Scientist: The target is large ribosomal subunit protein uL13 from the Parcubacteria group: MNRTPRTRTSASSEAEWHVLNADGRILGRLANEAAQLLLGKHRTDARPHTVCPVYVVVTHTDRVAVTGSKETEKTYYRHTGYPGGLKQRTLAEQRRRDSRRIVLDAVAGMLPKNNLRQLRLGHLKLYRGSEHPHAAQVGTTA

The starting minibinder is: SEEEMRERLKEMLLARARRNGVDLEPFERMLDELLALDPSEPVDFVEVLDIKDKYTVGLPAPAEIVYNAAMVAVAQFLREVRRRRQ

This is the structural model for those sequences.
Amino acid sequence: MNRTPRTRTSASSEAEWHVLNADGRILGRLANEAAQLLLGKHRTDARPHTVCPVYVVVTHTDRVAVTGSKETEKTYYRHTGYPGGLKQRTLAEQRRRDSRRIVLDAVAGMLPKNNLRQLRLGHLKLYRGSEHPHAAQVGTTA
Amino acid sequence: SEEEMRERLKEMLLARARRNGVDLEPFERMLDELLALDPSEPVDFVEVLDIKDKYTVGLPAPAEIVYNAAMVAVAQFLREVRRRRQ
């Protein structure tokens, strides 16, 4: 038996990339689809205590659709660092400042609240428009 | 002290990245940007992701996993510093 001491363990999992176009997509449904992909629910080897090598690119976050009156009623908070300094924005204002947070917060809310949530969010790539730097990776998965 | 904890965290993350074969120059630049975020304000995770994503474009998944883990560790450190100052 030929054995050598290991000096490094390498991961051999092939990365899986998906693109979701948010234009005209309802936020809740889009976020749920992204969350299920990040959790690896479509894979037979997904485990609750590991982060799957699944990456999700969401484009056109500026144009994600919301239902009802959420554009004016849903709020996003910004802290100023002082007591009583909590500031808030409507969804409409957040879309103008940075729509990526709308999608990020929605996806984060659909992930299990455990120590892996932020790691899974690291596999989520958000873009306000059509341009992104992942063409090679997305083409590989196709 | 806060500065000592910051340096210990940075050194630990650099050592981990070295063991995983990651090019340390861009990795350290990411750490420096993340650690420069002002902890007296709540951590904006979109900003944290932007910093990490800037340094991981085109990297294979094993390398990005190392960057991602370091990003989360720094984000947690920044929250802890903010908690202690308050």
């Amino acid at each position: 038996m030929n054995r050598t001491p290991r000096t490094r363990t390498s991961a051999s999992s092939e990365a899986e990339w998906h693109v979701l176009n948010a234009d005209g997509r309802i936020l809740g449904r889009l976020a749920n689809e992204a969350a299920q992909l990040l959790l690896g629910k479509h894979r037979t080897d997904a485990r609750p205590h590991t982060v799957c090598p699944v990456y999700v690119v969401v484009t056109h976050t500026d144009r994600v659709a919301v239902t009802g009156s959420k554009e004016t009623e849903k709020t996003y908070y910004r802290h100023t660092g002082y007591p009583g300094g909590l500031k808030q924005r409507t969804l409409a204002e957040q879309r103008r400042r940075d729509s990526r947070r709308i999608v990020l917060d929605a996806v984060a809310g659909m992930l299990p609240k455990n120590n892996l949530r932020q790691l899974r969010l690291g596999h989520l790539k958000l873009y306000r428009g059509s341009e992104h730097p992942h063409a090679a990776q997305v083409g590989t998965t196709a | 002290s806060e500065e000592e904890m910051r340096e210990r965290l940075k050194e630990m993350l650099l050592a981990r990245a070295r063991r995983n074969g990651v090019d340390l120059e861009p990795f350290e630049r990411m750490l420096d940007e993340l650690l420069a975020l002002d902890p007296s304000e709540p951590v904006d995770f979109v900003e944290v992701l932007d910093i990490k994503d800037k340094y991981t474009v085109g990297l294979p998944a094993p390398a990005e996993i190392v960057y991602n883990a370091a990003m989360v560790a720094v984000a947690q450190f920044l929250r802890e510093v903010r908690r202690r100052r308050q």

Where do they meet?

Colleague: The binder's third and fourth helices cover a helical patch of the target that includes Leu104, Gln118, Leu119, Leu121 and Gly122. Around it lie the target's positively charged Arg100, Arg101 and Lys125, along with Tyr55, His79 and Pro133. All structures here are computed rather than measured, so every binding effect is a prediction. Each variant is compared with its parent, the best design so far.

Scientist: Take Pro42→His, Leu49→Trp and Gln86→Asn. Binder Pro42 rests on target His79, Leu49 on target Leu104, and Gln86 has no lasting contact. Does this variant gain or lose predicted affinity?

Colleague: It loses a great deal, and has no reliable modelled placement. Tryptophan may be too bulky beside target Leu104, but the three effects can't be separated.

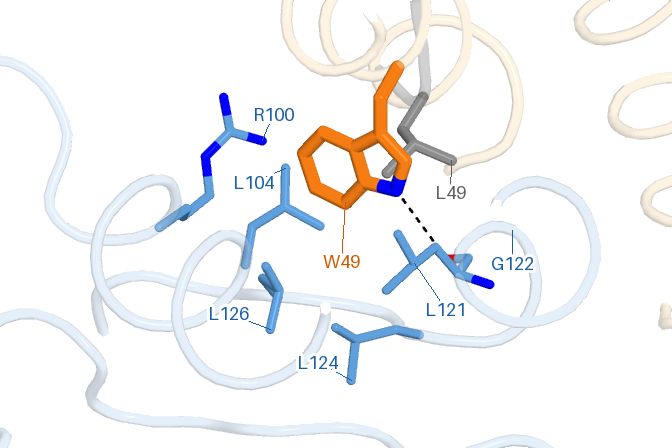
Leu49→Trp near target Leu104, Leu121 and Gly122, with the old side chain gray, the new one orange and target residues blue. The close-ups each come from a single predicted structure, whose polar contacts are dashed; the discussion ignores those that don't recur across predictions.

Scientist: Consider Lys52→Tyr, Glu64→Lys and Ile65→Trp. Binder Lys52 hydrogen-bonds to the target's Gly122 backbone, close to the like-charged Lys125. Glu64 lies against target Tyr55 and forms a salt bridge with Lys125, while Ile65 grazes Tyr55. Is predicted binding preserved?

Colleague: No, it's sharply reduced, with no dependable pose. Reversing a charge and adding two aromatic rings offers several possible causes.

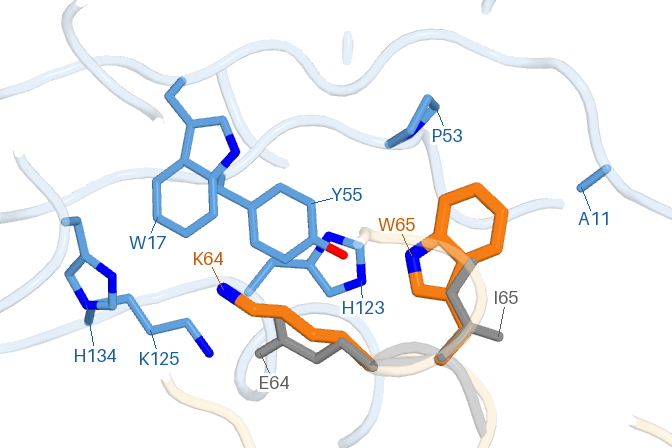
Ile65→Trp and Glu64→Lys overlaid on the parent's pose, near target Tyr55, His123 and Lys125.

Scientist: What's the predicted effect of Glu64→Lys alone, changing that partner of target Tyr55 and Lys125?

Colleague: Negative, and strongly so. Again the binder finds no convincing position. Losing the carboxylate probably costs an important salt bridge, and lysine could also repel target Lys125.

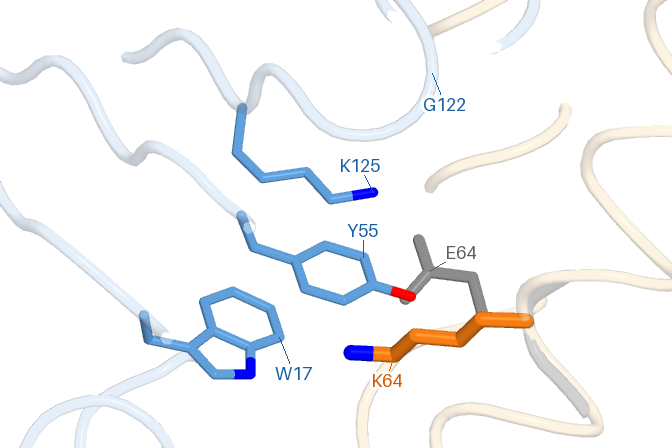
Glu64→Lys overlaid on the parent's pose, near target Tyr55 and Lys125.

Scientist: Binder Phe45 nestles against target Leu104, Gln118 and Leu121. Are Pro42→Arg, Phe45→Leu and Glu64→Asn together likely to make the binder stickier?

Colleague: No, likely far less sticky, and the modelled placement is uncertain. Asparagine is neutral, so losing the charge at binder position 64 may be enough, though the other replacements could contribute.

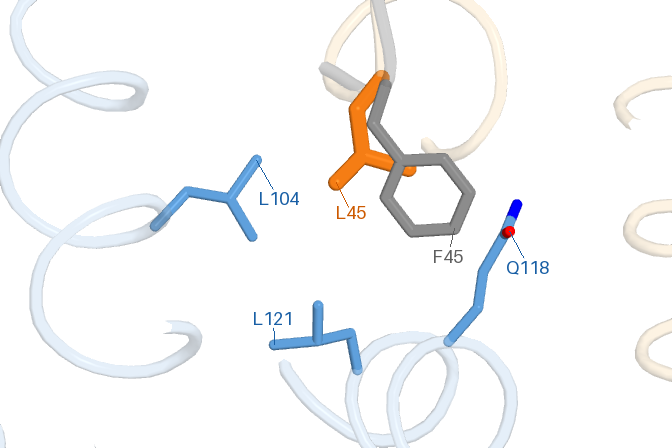
Phe45→Leu beside target Leu104, Gln118 and Leu121.

Scientist: Tell me whether Phe45→Ser alone, replacing the ring that meets those three target residues, gains or loses affinity.

Colleague: It's predicted to lose a lot. Serine only brushes target Leu104, and the contacts with Gln118 and Leu121 disappear. A small polar side chain presumably leaves that largely hydrophobic surface poorly covered.

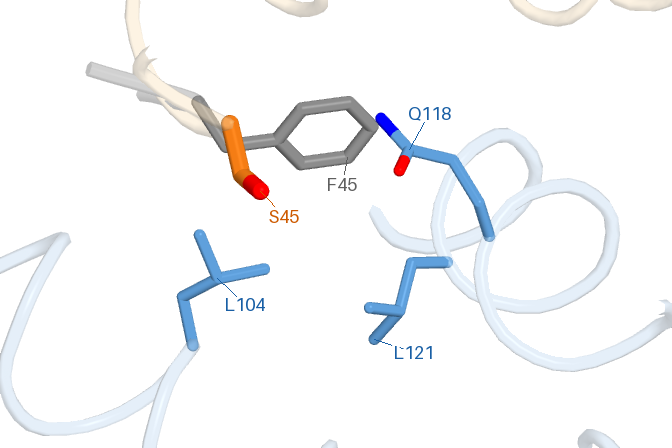
Phe45→Ser beside target Leu104, Gln118 and Leu121.

Scientist: Binder Asp53, like Glu64, forms a salt bridge with target Lys125, and binder Ala69 just reaches target Leu119. Is predicted binding preserved with Asp53→Trp, Glu64→Val and Ala69→Ile?

Colleague: No, it falls steeply, and no trustworthy pose emerges. Both acidic partners of target Lys125 are gone, a plausible cause, although the larger residue at binder position 69 isn't cleared.

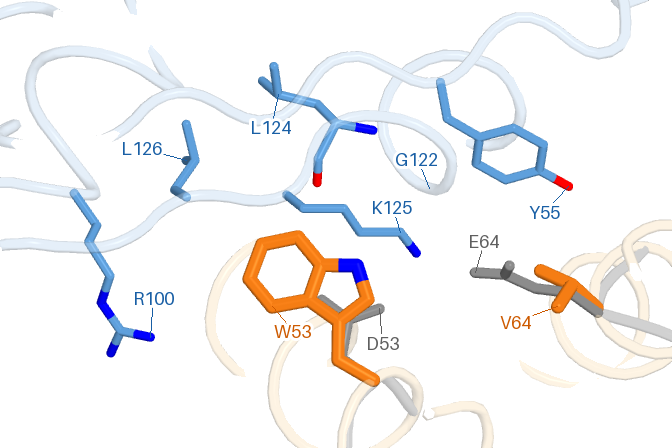
Asp53→Trp and Glu64→Val overlaid on the parent's pose, near target Tyr55, Arg100 and Lys125.

Scientist: What's the predicted effect of Val57→Ile, Ala73→Ser and Arg79→Tyr? Binder Val57 sits in a loop against target Pro133, Ala73 has no regular partner, and Arg79 skims target Gln118.

Colleague: Positive, so this becomes the parent, with all three carried forward. Ile57 still meets target Pro133, while Ser73 and Tyr79 make no persistent contact. Isoleucine's extra carbon may cover the proline ring better, but the contacts don't establish which replacement helps.

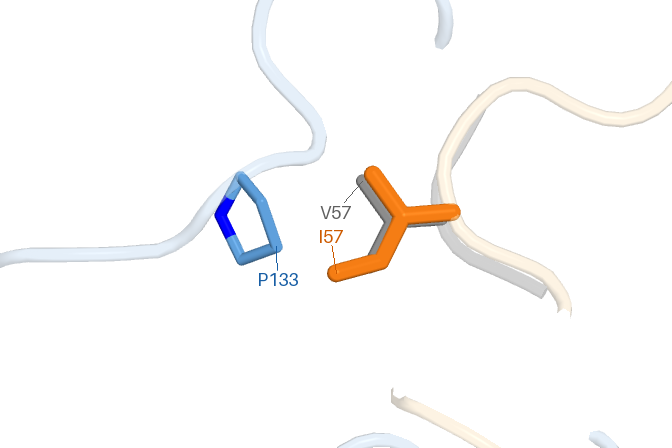
Val57→Ile beside target Pro133.

Scientist: Binder Val46, on the third helix, leans on target Arg101 and Leu104. Is Val46→Leu likely to make it stickier?

Colleague: Yes, likely stickier, and Leu46 joins the parent. It keeps both contacts and adds target Arg100, though binder Phe45 no longer sits against Leu104. Arginine has a hydrocarbon stem beneath its charged tip, and leucine's longer reach probably covers more of that nonpolar surface.

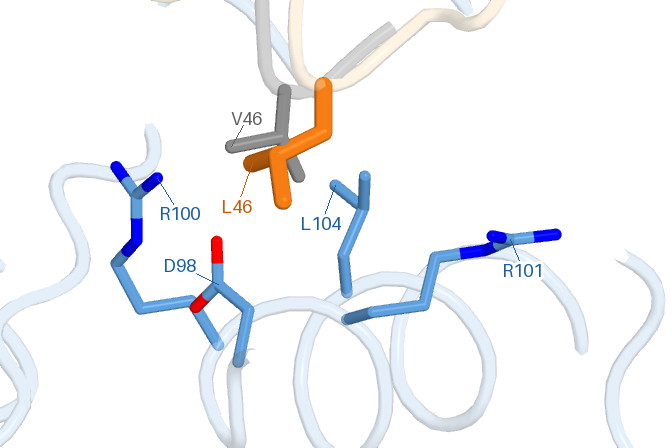
Val46→Leu among target Asp98, Arg100, Arg101 and Leu104.

Scientist: Take Asn20→Trp, Gly58→Leu and Asn68→Leu. Binder Asn20 has no steady partner, and Gly58 grazes target Gln137. Asn68 hydrogen-bonds to the target's Leu119 backbone and lies against Gly122. Does predicted affinity rise or fall?

Colleague: It falls a long way, and the binder shifts, bringing its Ile57 against target His134. Trp20 makes no lasting contact, and Leu58 still only grazes Gln137. Leu68 touches target Leu119 and Gly122, but its side chain can't hydrogen-bond. That may be the cost, though replacing a flexible loop glycine could matter too.

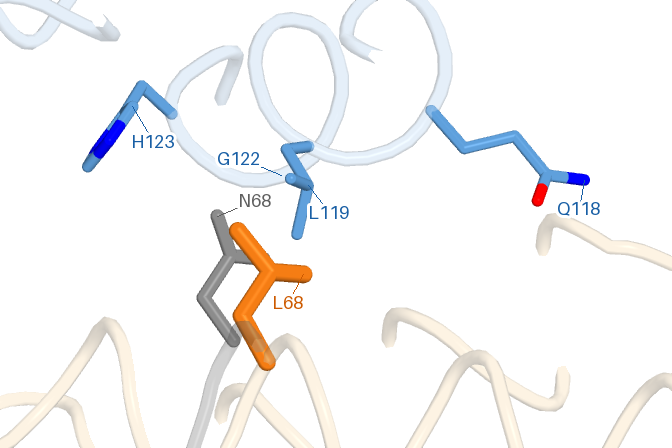
Asn68→Leu beside target Gln118, Leu119, Gly122 and His123.

Scientist: Is predicted binding preserved with just Asn20→Leu, at that unengaged position on the binder's first helix?

Colleague: Yes, essentially preserved, and the parent stays. Leucine makes no consistent target contact either, so its hydrophobicity presumably has nothing to work on.

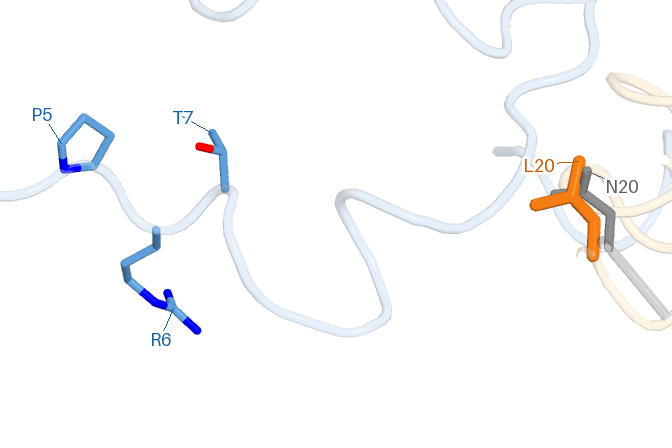
Asn20→Leu with target Pro5, Arg6 and Thr7.

Scientist: Binder Glu41, in a loop, lightly touches target His79 and Gly81. What's the predicted effect of Glu41→Ile?

Colleague: Neutral, so it isn't kept. Isoleucine settles more fully against both target residues, but extra contact at this edge apparently adds little.

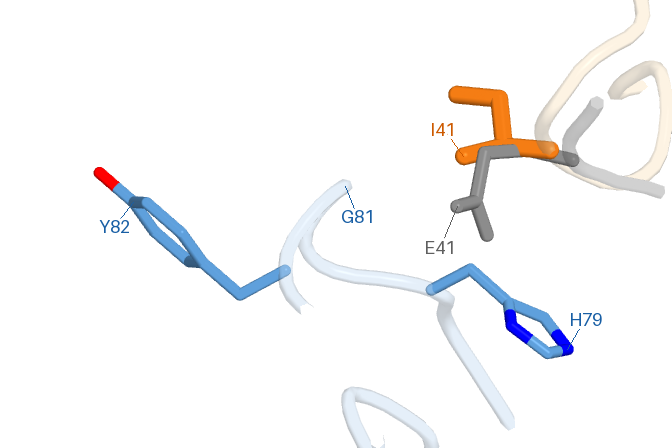
Glu41→Ile near target His79, Gly81 and Tyr82.

Scientist: Binder Phe45 now rests on target Gln118 and Leu121, Leu49 on target Leu104, and Pro62 brushes target Ser12. Are Phe45→Met, Leu49→Tyr and Pro62→Val likely to make it stickier?

Colleague: No, likely much less sticky. Tyr49 reaches target Leu104, Leu121 and Gly122 and hydrogen-bonds to Gln118. However, Met45 only skims Gln118, Val62 has no steady contact, and binder Asn68 loses its bond to the target's Leu119 backbone. Those losses may outweigh tyrosine's gains, though no single replacement can be blamed.

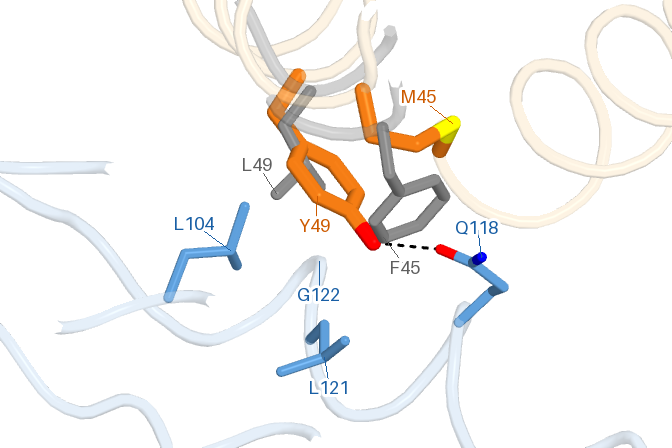
Leu49→Tyr and Phe45→Met beside target Leu104, Gln118, Leu121 and Gly122.

Scientist: Binder Ala75, on the fourth helix, has no regular target partner. Does Ala75→Asp gain or lose predicted affinity?

Colleague: Neither; it's about unchanged, and the parent stands. Aspartate adds a hydrogen bond to target Gln118, but that may merely replace bonds both groups would make with water.

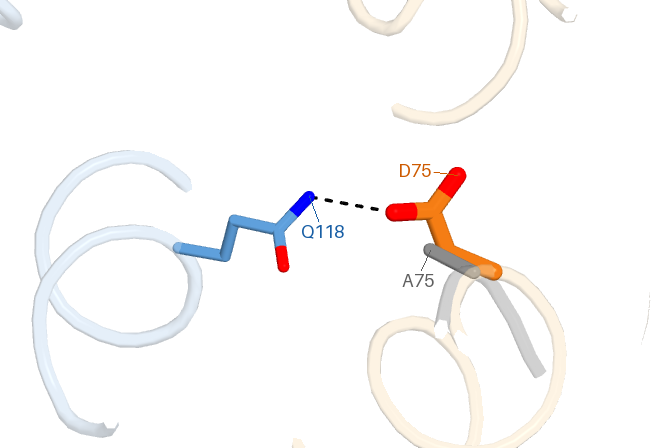
Ala75→Asp beside target Gln118.

Scientist: Is predicted binding preserved with Asp53→Tyr alone, where the binder's aspartate pairs with target Lys125?

Colleague: No, it's greatly reduced. Tyrosine lies along Lys125 and hydrogen-bonds to the target's Leu124 backbone, but the salt bridge is gone. The charge seems to matter more than those new contacts, consistent with the variant containing Asp53→Trp.

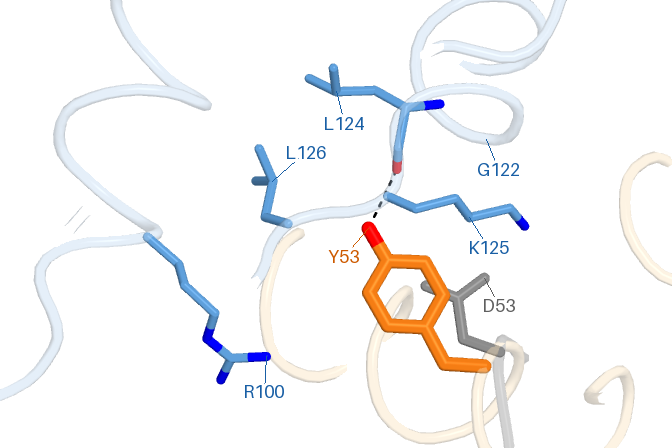
Asp53→Tyr near target Arg100, Leu124 and Lys125.

Scientist: What's the predicted effect of Glu41→Gln, Pro42→Val and Leu46→Tyr? Binder Glu41 grazes target His79 and Gly81, Pro42 rests on His79, and Leu46 spans target Arg100, Arg101 and Leu104.

Colleague: Strongly negative. Gln41 remains marginal, and Val42 leaves target His79, which binder Val43 picks up. Tyr46 hydrogen-bonds to target Asp98 and Arg100 while still touching Arg101 and Leu104, and binder Asp44 gains a salt bridge to Arg101. Yet binder Glu64 loses both its packing and the hydrogen bond it makes in the parent with target Tyr55. Accommodating one end of the interface may loosen the other.

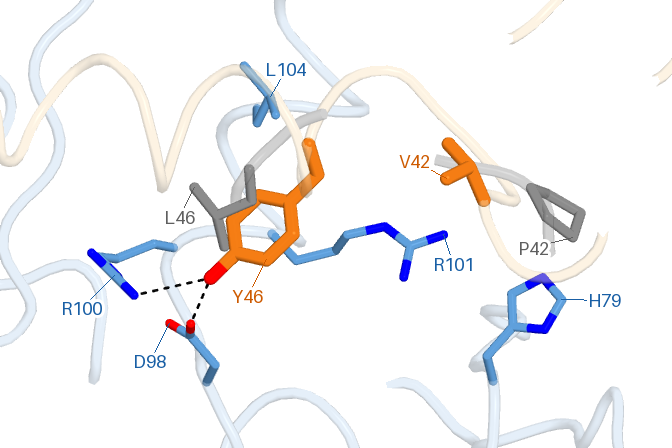
Leu46→Tyr and Pro42→Val near target His79, Asp98, Arg100, Arg101 and Leu104.

Scientist: Binder Leu46 and Leu49 share target Leu104, while Ala63 has no lasting contact. Are Leu46→Lys, Leu49→Gln and Ala63→Pro likely to make it stickier?

Colleague: No, likely far less sticky, with no credible modelled placement. Two hydrophobic contacts turn polar, lysine could repel the target's arginines, and proline could disturb the binder's fourth helix. Any of these might be responsible.

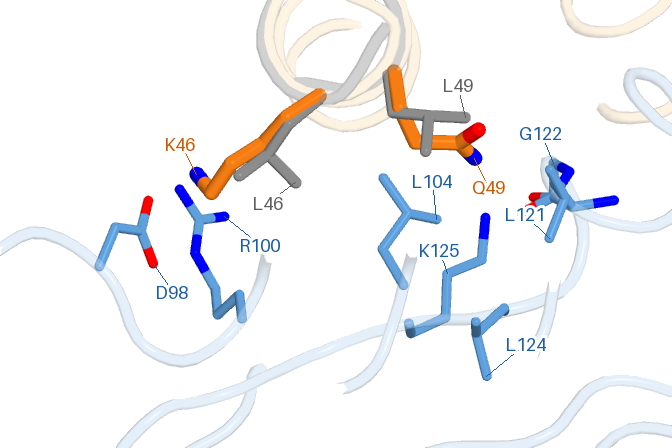
Leu46→Lys and Leu49→Gln overlaid on the parent's pose, near target Arg100, Leu104 and Leu121.

Scientist: Consider Glu64→Ile, Ile65→Val and Gln76→Ile. Binder Glu64 engages target Tyr55 and Lys125, Ile65 brushes Tyr55, and Gln76 brushes target Gln118. Does the variant gain or lose predicted affinity?

Colleague: It loses heavily, and has no settled pose. Isoleucine can supply neither Glu64's hydrogen bond nor its salt bridge. The accompanying replacements may contribute, but every variant lacking that glutamate fares similarly.

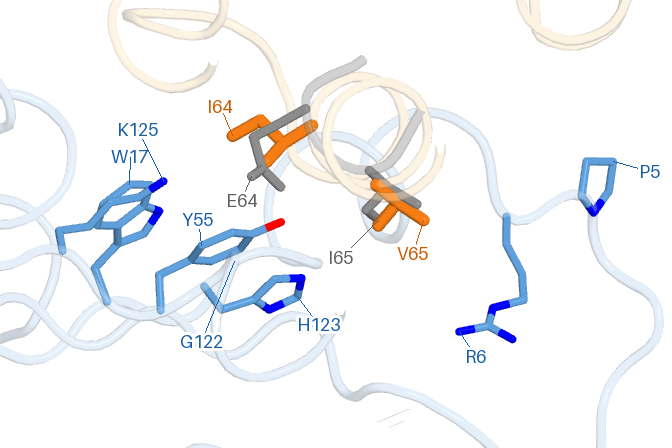
Glu64→Ile and Ile65→Val near target Tyr55, His123 and Lys125.

Scientist: Which design comes out best overall?

Colleague: The one carrying Val46→Leu, Val57→Ile, Ala73→Ser and Arg79→Tyr. It's predicted to bind far better than the start, with a confidently modelled interface. Its sequence is: SEEEMRERLKEMLLARARRNGVDLEPFERMLDELLALDPSEPVDFLEVLDIKDKYTIGLPAPAEIVYNAAMVSVAQFLYEVRRRRQ

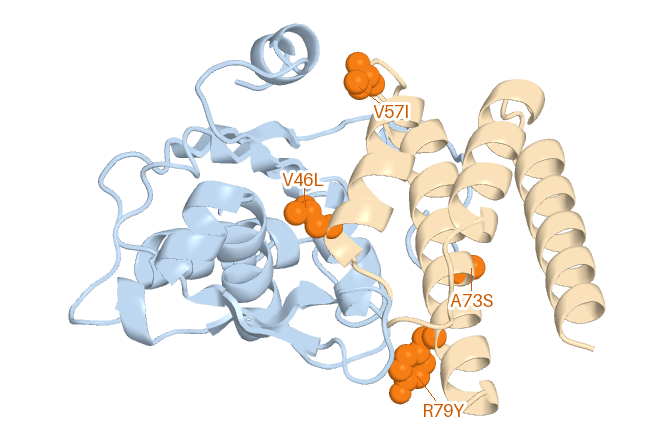
The final complex, with the target pale blue, the binder pale orange and side chains that differ from the start as orange spheres.

Scientist: What does this target want from a binder?

Colleague: The predictions favor hydrophobic packing bordered by acidic side chains. Binder Phe45 supplies a large ring against target Gln118 and Leu121, and Leu46 covers Arg100, Arg101 and Leu104 better than valine. Binder Asp53 and Glu64 both pair with target Lys125, and Glu64 also holds Tyr55. Single replacements support all four choices.

The evidence is less direct for binder Leu49 on target Leu104, Pro42 on His79, Ile57 on Pro133, and the hydrogen bonds from Lys52 and Asn68 to the target's backbone, since these change only in combinations. Binder Asp50, paired with target Arg100, and Val72, against target Gln118 and Leu119, complete the interface but go untested.

The predictions argue against removing either acid beside target Lys125, putting a small polar residue at binder position 45, or trading established contacts for bulky new ones. Added contacts at binder positions 41 and 75 bring no clear predicted benefit.